# Reading a nanobody interface with a DUF5050 protein

The target was a DUF5050 domain-containing protein from Cytophagales, possibly a single domain of it. Its binding site consisted mostly of loops, with a few strand residues, and mixed charged and hydrophobic side chains.

Target sequence: MKPNYLLRVLLIAAVLFASKATAQSLTYIRSVPVSKPEAISLDRLSNIYVTDAKNILYKFDPTGKAIQTFSPPATGHVANVEAWNMVKTLLFYDDRQQITLLDRFLTPITSARLSDFTNGIIRTATLAADDRIWLLNESDVTLSKVDIRYPDAVLKTELNQILTESAGDIRFMREYQNNLYMLDRNSGIYIFDNMGNYKKRLPLAGVNYIGFKDEELYYVKENQLIFLNLYNQQNRTINLPAGKNYSKALVGEKFYYFFTSSGFDIYSLH

Starting nanobody (VHH), 114 residues: QVQLVESGGGLVQAGGSLRLSCAASGSTISDADVGWYRQAPGKQRELVAAILGFGFIFYADSVKGRFTLSRDNAKNTVYLQMNSLKPEDTAVYYCNVFDDDDYWGQGTQVTVSS

The predicted pose of the binder on its target:
């Protein structure tokens, strides 16, 4: 095969695959600039939460209009935001080892130092449906659930026999519909029940964020938005718009939000 | 289509008590997140107290020990008992119910005089 013919065949196949993978057309709505978006979250009204390069938390409505910000006087690195609970929004500061809870208007409710609940370094944290907080302790390799109102009520799971695949790169967790999903960027998604019992792993590499909509888990990989049905394991895909490097997505009720290093783009699907 | 009717606001002297009620119609609130928010003049609306589904209750630090949130599922009503009221509690108080849709009452004024 001549080099040009093979390259042309690969390029034609890539274009045709992209065209056929989009069963519906994505319609561009607008772009929202955010410098180096890092932590993202979606609430149940499709408001978008995103931290910028200065660790300022922005809240946007579903159309991308800014509605609130949270910019505390002391700067810390926001490693995770969880806004699905319409009463509390969690911020986890990994450099300060601190949890801050905000109300839905981003007014502070409380802050807690993680040293009050455990020893060692917490890698990531998220809200549980039962008003507790999940903690991943990298120092002793445990998963725990704590109640900041009653700090001696701790559920703890040893992870040494579960996380055997790698040194791990776990920076994200989320509870959804009574399961905790722990994302290891190297080895995939570890699934636990709401009591901390290990259920299974979904092998997956190169994914930095997972989201949930209805009965589906979704993520961005290889310029596709991939949906996995949580109950029947069927996949579906949407090709992301060409010409940008999208790393993560949020799926709202009406719109799709695709993230780059300079902000996010809003699309509808028809 | 949930509709919320707040009542029980008014003028009260510092140290006094008021009981706010939020009666819901159009759907049951027993599984919903319900709560009270307040907005003072020139300030952003803020959480006062809320019940999550499954019955978990929390309070803002500024009201802990003074306010008590309760729900009567038979009457489809949420109550906020406010004791030891202070002038800084002066605000419009709003009832919120969230059950896949976001519902707000019209607000009831609470004024605490010194």
């Amino acid at each position: 095969m001549k080099p040009n013919y093979l390259l042309r065949v690969l390029l034609i196949a890539a274009v045709l695959f992209a065209s056929k993978a989009t069963a519906q057309s994505l319609t561009y709505i607008r772009s929202v600039p955010v410098s180096k978006p890092e932590a993202i979250s979606l609430d149940r009204l499709s408001n978008i939460y995103v931290t910028d390069a200065k660790n300022i938390l922005y809240k946007f409505d579903p159309t991308g209009k800014a509605i609130q910000t949270f910019s505390p006087p002391a700067t810390g690195h926001v490693a995770n935001v969880e806004a699905w609970n319409m009463v509390k929004t969690l911020l986890f500061y990994d450099d300060r080892q601190q949890i801050t809870l905000l109300d839905r208007f981003l007014t502070p409710i409380t802050s807690a130092r993680l040293s009050d609940f455990t020893n060692g370094i917490i890698r990531t944290a998220t809200l549980a449906a039962d008003d507790r907080i999940w903690l991943l302790n990298e120092s002793d390799v445990t998963l725990s659930k704590v109640d900041i109102r009653y700090p001696d009520a701790v559920l703890k799971t040893e992870l040494n026999q579960i996380l055997t695949e790698s040194a791990g790169d776990i920076r994200f967790m989320r509870e959804y519909q009574n399961n905790l999903y722990m994302l290891d960027r190297n080895s995939g998604i570890y699934i636990f029940d709401n009591m901390g019992n290990y259920k299974k792993r979904l092998p997956l590499a190169g994914v930095n964020y997972i989201g949930f909509k209805d009965e589906e888990l979704y993520y961005v990989k290889e310029n596709q938005l991939i949906f996995l049905n949580l109950y029947n394991q069927q996949n579906r895909t949407i090709n992301l718009p060409a010409g940008k490097n999208y790393s993560k997505a949020l799926v709202g009720e009406k719109f799709y939000y695709f993230f780059t290093s300079s902000g996010f783009d809003i699309y509808s699907l028809h | 289509q949930v509709q919320l009717v707040e009542s029980g606001g008014g003028l009260v002297q510092a140290g006094g008590s008021l009981r706010l009620s939020c009666a819901a119609s159009g759907s049951t609130i027993s599984d919903a997140d319900v709560g009270w928010y307040r907005q003072a003049p020139g300030k952003q609306r803020e959480l006062v107290a809320a019940i999550l589904g499954f019955g978990f209750i929390f309070y803002a630090d500024s009201v802990k020990g003074r306010f008590t949130l309760s729900r009567d599922n038979a009457k489809n009503t949420v109550y906020l008992q406010m004791n030891s009221l202070k002038p800084e509690d002066t605000a419009v108080y709003y009832c919120n119910v969230f059950d896949d849709d976001d519902y707000w009452g019209q607000g009831t004024q609470v004024t605490v005089s010194s």

Both chains were numbered sequentially, without an antibody numbering scheme. All structures and binding effects were computed rather than measured. Each mutant was made from, and compared with, the best design so far, called the current lead.

## CDR3 and CDR1 beside the target's arginines

Introduced into the binder, D102R gave a far lower predicted affinity. Asp102, in CDR3, had packed against target Leu45 and formed a salt bridge with target Arg104. The mutant could not be placed confidently, but putting one positive charge against another probably replaced attraction with repulsion.

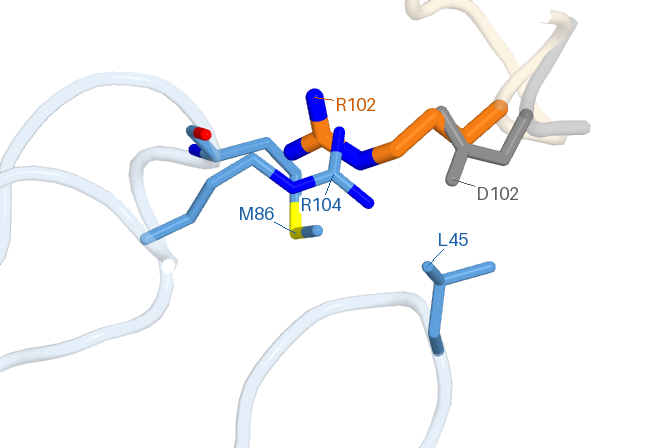
D102R overlaid on the lead's pose near target Leu45 and Arg104, with the old side chain gray, the new one orange and target residues blue. Throughout, dashed lines are the polar contacts of just the one model drawn; the discussion ignores those that don't recur across predictions.

Modeling suggested that, upon F98L, the binder lost much of its affinity. Phe98, also in CDR3, had rested against target Arg44, Leu45 and Met86. No reliable pose emerged with leucine, which is hydrophobic but may have lacked the broad, flat face to cover that patch.

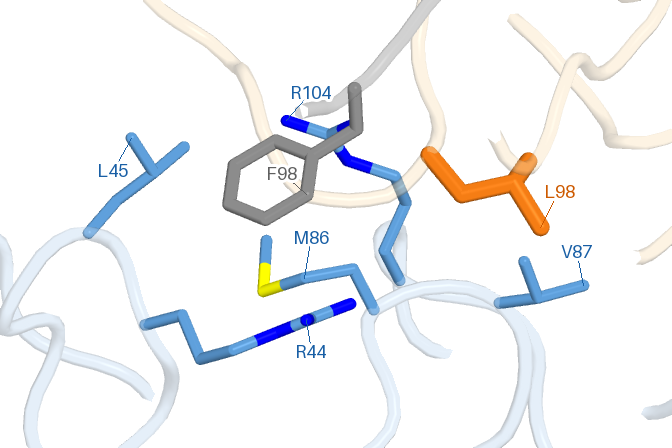
F98L overlaid on the lead's pose near target Arg44, Leu45 and Met86.

The binder bearing D33E was predicted to engage the target more tightly, and became the current lead. Both acids at this CDR1 position formed a salt bridge with target Arg44. Glutamate's extra methylene may have let the charges meet with less strain.

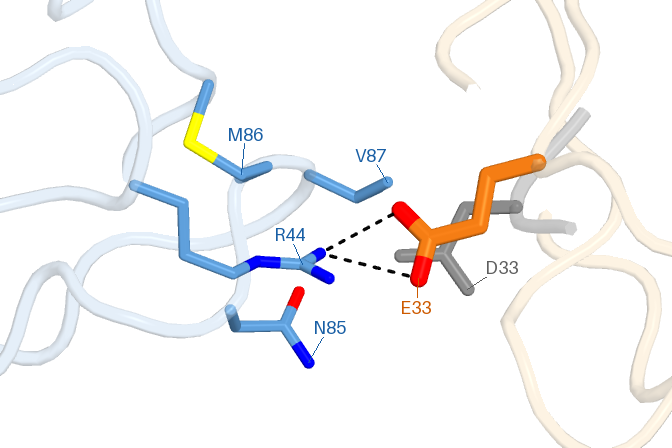
D33E with target Arg44, Asn85, Met86 and Val87.

## CDR2 and the loops around target Val87 and Asp130

For the F54W mutant, predicted affinity held steady, so the lead kept Phe54. That CDR2 residue had packed against target Ala129 and Asp130, whereas tryptophan only grazed Ala129. A larger ring evidently added nothing here.

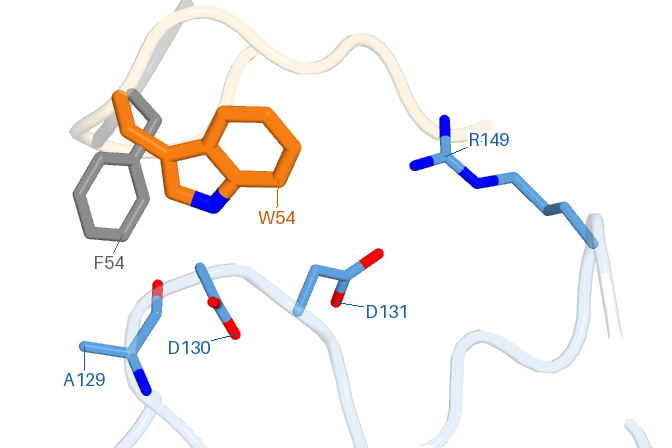
F54W with target Ala129, Asp130 and Asp131.

F56R brought a steep decline in computed affinity. Phe56, in CDR2, had lain against target Asp131 and Arg149. The mutant docked differently, with Arg56 hydrogen-bonding to the backbone of target Pro33 and packing on target Tyr58 and Phe60. Although arginine can pair with aspartate, nearby Arg149 may have discouraged it at the original site.

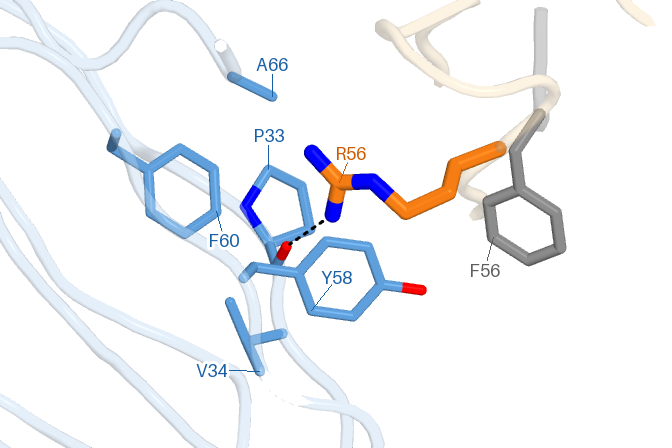
F56R near target Pro33, Tyr58 and Phe60, with the earlier binder overlaid on the new pose.

Introducing L52F into CDR2 severely compromised the predicted affinity. Leu52 had packed against target Val87, and the mutant had no convincing pose. A rigid ring was perhaps too bulky for a space that suited a branched aliphatic chain.

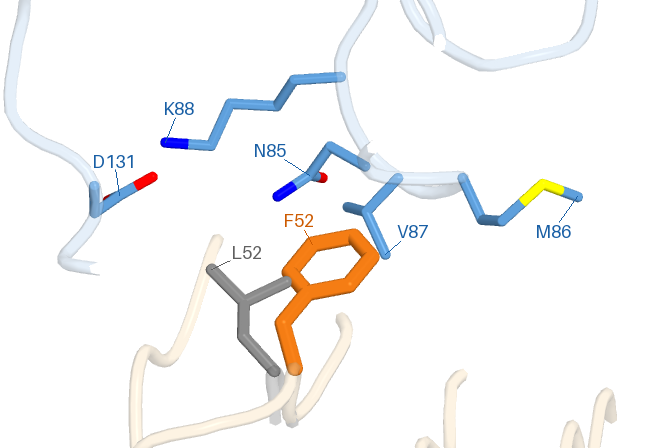
L52F overlaid on the lead's pose near target Val87 and Asp131.

Upon F54L, modeling suggested, the binder gained affinity, and this mutant became the current lead. Leucine kept the contacts with target Ala129 and Asp130, while binder Leu47, in the framework, newly reached target Val87. The smaller side chain may have let the nanobody settle more snugly.

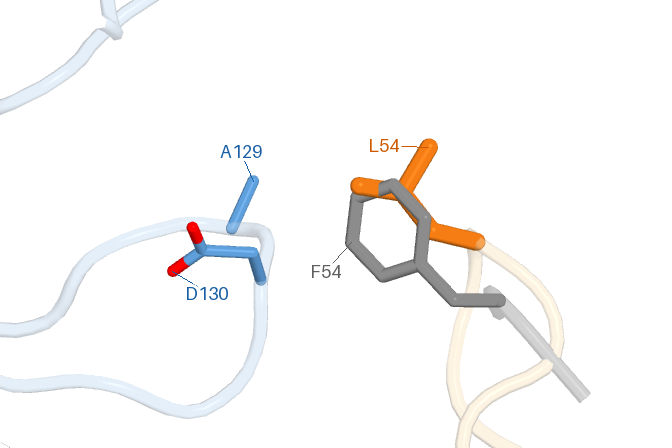
F54L with target Ala129 and Asp130.

The binder bearing L52Q, L54S and N96S was expected to bind far less tightly. In the lead, Leu52 had packed on target Val87 and Asp131, Leu54 on Ala129 and Asp130, and CDR3's Asn96 had brushed target Arg104. The mutant's placement was uncertain. Making both leucines polar plausibly cost packing, but the three effects could not be separated.

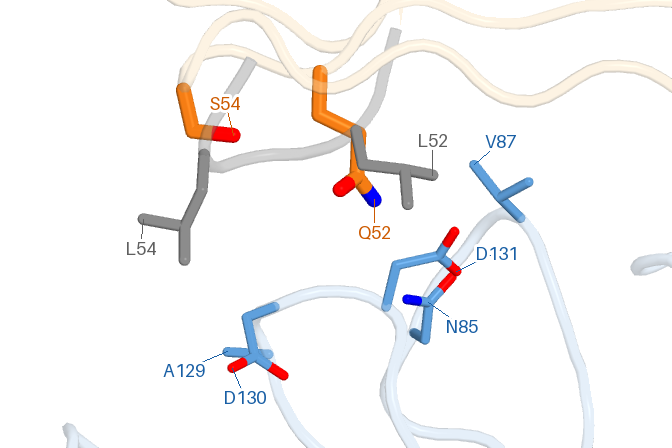
L52Q and L54S overlaid on the lead's pose near target Val87, Ala129, Asp130 and Asp131.

For the mutant combining E33Y, A50K and F56R, predicted affinity fell sharply, and no dependable pose was found. It gave up Glu33's salt bridge with target Arg44, put a long, charged chain where CDR2's Ala50 had met target Val87, and replaced the ring then resting on target Asp130. F56R had already fared badly alone, so the other substitutions' costs remained unknown.

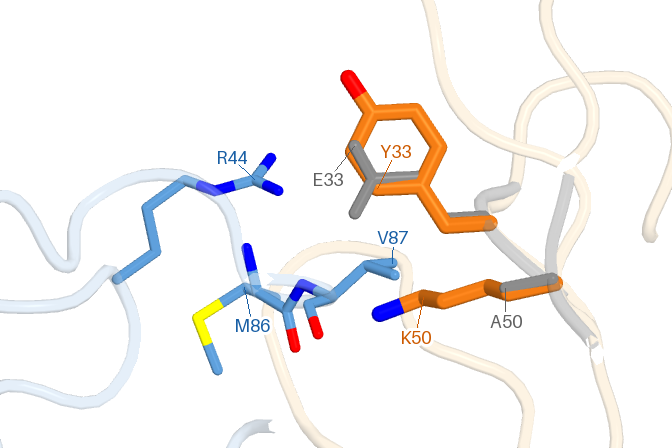
E33Y and A50K overlaid on the lead's pose near target Arg44, Met86 and Val87.

F56N marked a large predicted decline from the current lead. Phe56 had packed against target Asp130, and with asparagine the binder could not be positioned reliably. In these surroundings, a small amide apparently could not stand in for the ring.

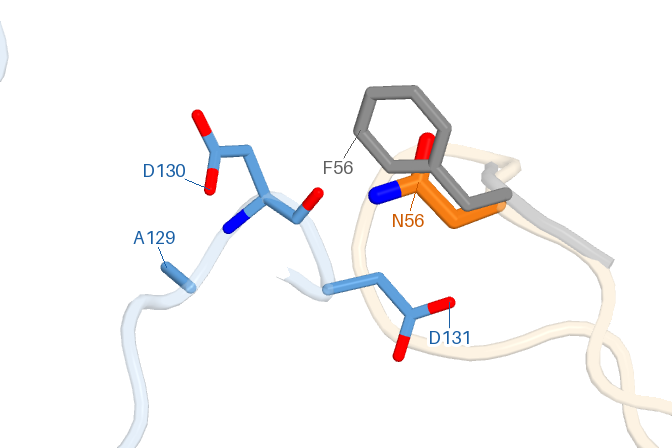
F56N overlaid on the lead's pose near target Ala129, Asp130 and Asp131.

## The target's Leu45–Met86 patch and the CDR2 face

Introduced into the binder, F98Y greatly reduced the modeled affinity and left the pose unresolved. Tyrosine preserved the ring that had met target Arg44, Leu45 and Met86, but added a hydroxyl, which this largely nonpolar contact may have accommodated poorly.

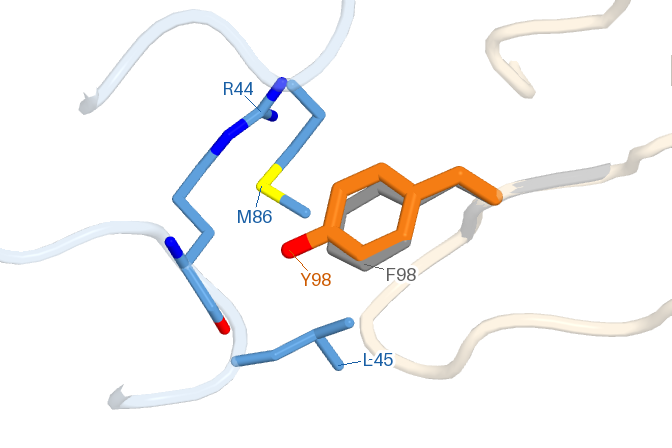
F98Y overlaid on the lead's pose near target Arg44, Leu45 and Met86.

Modeling suggested that, with L52I, F56N and F58A together, the binder gained affinity, and all three entered the current lead. Ile52 retained leucine's contacts with target Val87 and Asp131. Where Phe56 had packed on target Asp130, Asn56 hydrogen-bonded to that residue's backbone and packed on Asp131. Phe58 had leaned on target Lys88 and Ile109, whereas Ala58 only skimmed Val87 and Lys88. Binder Leu47 gained contact with Ile109, and Leu54 lost Ala129.

F56N had done badly alone, so its effect depended on its neighbors. Removing the ring at 58 may have let CDR2 reseat, but no single substitution could be credited.

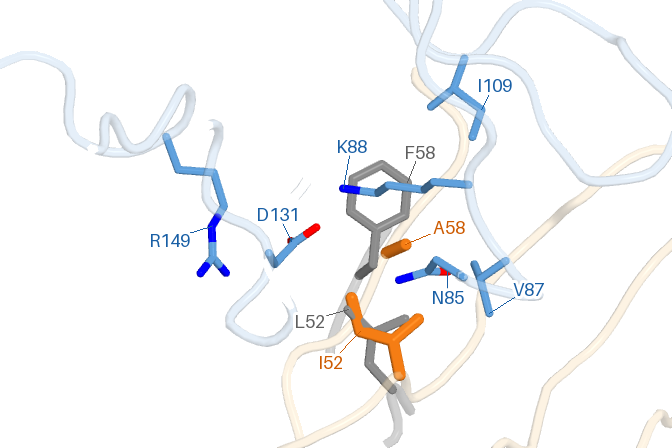
L52I and F58A with target Val87, Lys88, Ile109 and Asp131.

When F98Y was made in this new lead, the binder was predicted to engage the target less tightly. This time Tyr98 was placed against target Arg44, Leu45 and Met86, just as phenylalanine had been. The contacts did not explain the loss, though a cost for burying the hydroxyl would fit both attempts.

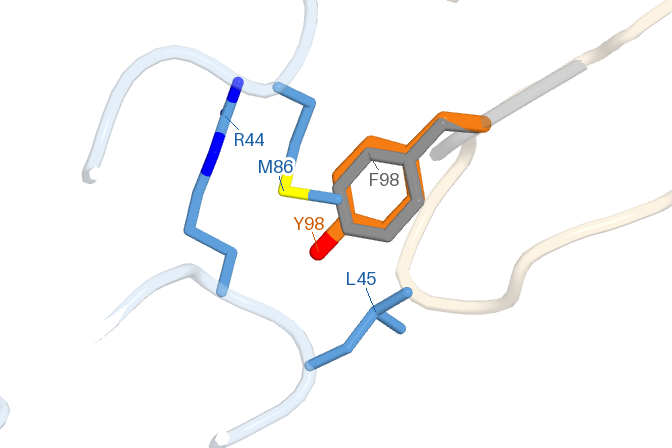
F98Y with target Arg44, Leu45 and Met86.

## CDR2's flanks and the acidic side of CDR3

For the CDR2 mutant carrying A50F, I57N and Y59L, computed affinity dropped steeply, with no trustworthy pose. Ala50 had packed on target Val87, while Ile57 and Tyr59 had only lightly touched target Arg149 and Ile109, respectively. Crowding at position 50 was a plausible cause, but was not tested alone.

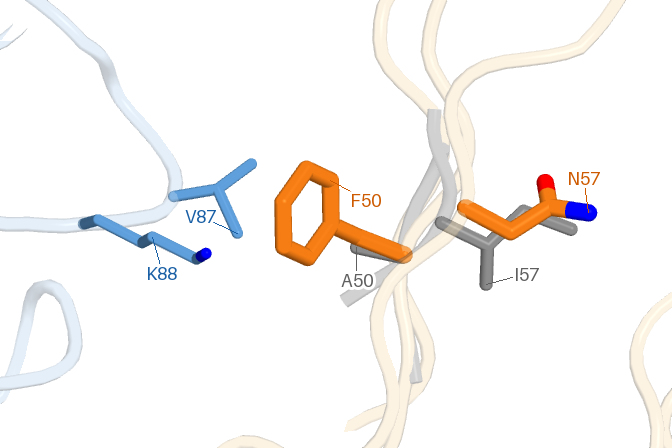
A50F and I57N overlaid on the lead's pose near target Val87 and Lys88.

N56A showed no real departure in predicted affinity, and the lead kept Asn56. Alanine lost the hydrogen bond to target Asp130 but still packed on Asp131, while binder Leu54 regained target Ala129. The hydrogen bond therefore seemed dispensable, or was offset by the recovered packing.

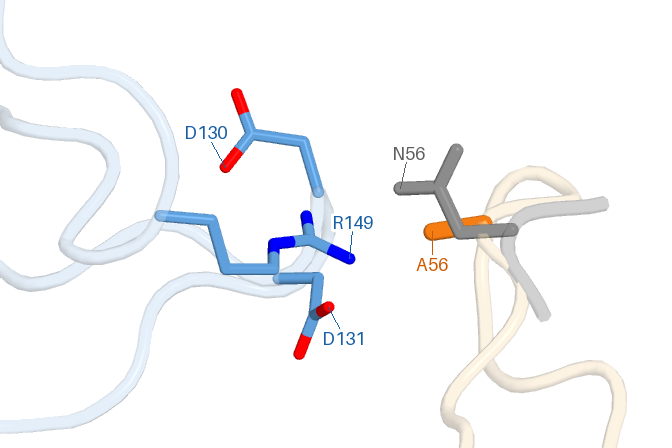
N56A with target Asp130, Asp131 and Arg149.

Introducing A58V conserved the predicted affinity, and Ala58 stayed. Valine turned alanine's glancing contacts with target Val87 and Lys88 into fuller packing, a reminder that more contact need not improve a design.

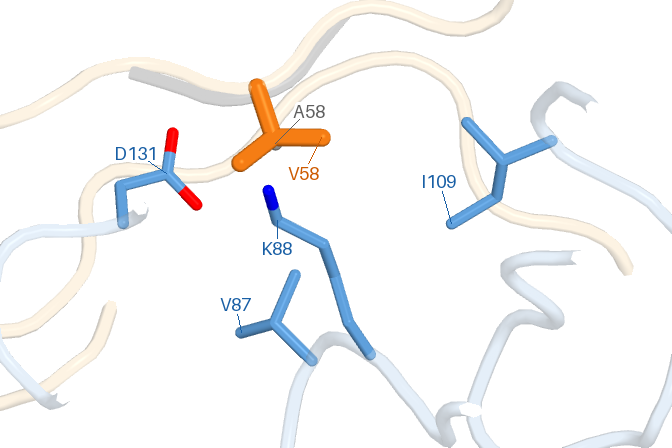
A58V with target Val87, Lys88 and Ile109.

Modeling suggested that, upon D102Y, the binder lost affinity heavily, and no confident placement emerged. Tyrosine might have packed on target Leu45, but could not reproduce aspartate's salt bridge with target Arg104. Together with D102R, this pointed to a need for negative charge here.

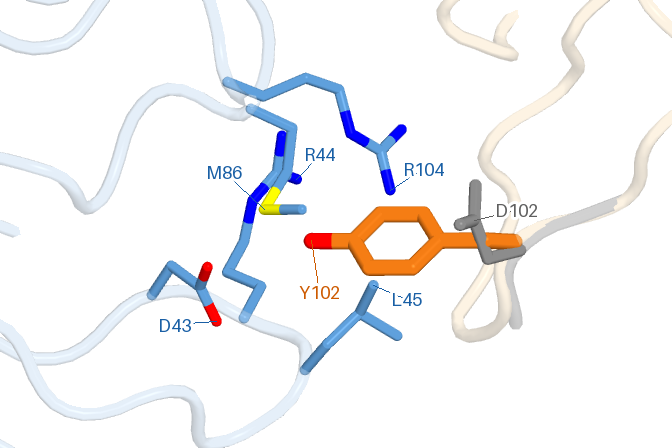
D102Y overlaid on the lead's pose near target Leu45, Met86 and Arg104.

## The interface as a whole

The best design carried D33E, L52I, F54L, F56N and F58A. It had a confidently modeled interface and was predicted to bind far better than the starting nanobody.

Final sequence: QVQLVESGGGLVQAGGSLRLSCAASGSTISDAEVGWYRQAPGKQRELVAAIIGLGNIAYADSVKGRFTLSRDNAKNTVYLQMNSLKPEDTAVYYCNVFDDDDYWGQGTQVTVSS

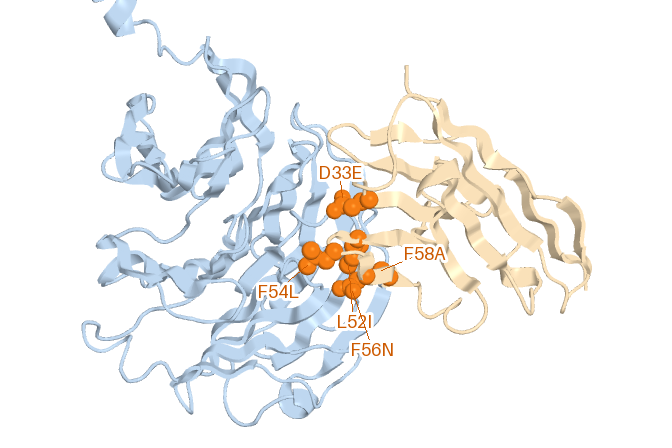
The final complex, with the target pale blue, the binder pale orange and side chains that differ from the start as orange spheres.

The predictions favored an acid facing each of two target arginines: binder Glu33 at Arg44 and binder Asp102 at Arg104, which also hydrogen-bonded with binder Asn96. On the target's Arg44, Leu45 and Met86, they preferred phenylalanine at binder position 98 to leucine or tyrosine.

The framework supplied contacts that were never varied. Binder Tyr37, Arg45 and Trp104 packed around target Phe105, while binder Leu47 met target Val87 and Ile109 and made a backbone hydrogen bond to target Asp103.

In CDR2, the predictions favored modest aliphatic side chains: Ala50 and Ile52 against target Val87, and Leu54 against target Asp130. Alongside Ile52, small residues served at binder positions 56 (asparagine or alanine) and 58 (alanine or valine). The models argued against a ring at 52, arginine at 56, loss of the acid at 102, and shrinking 56 without adjusting its neighbors.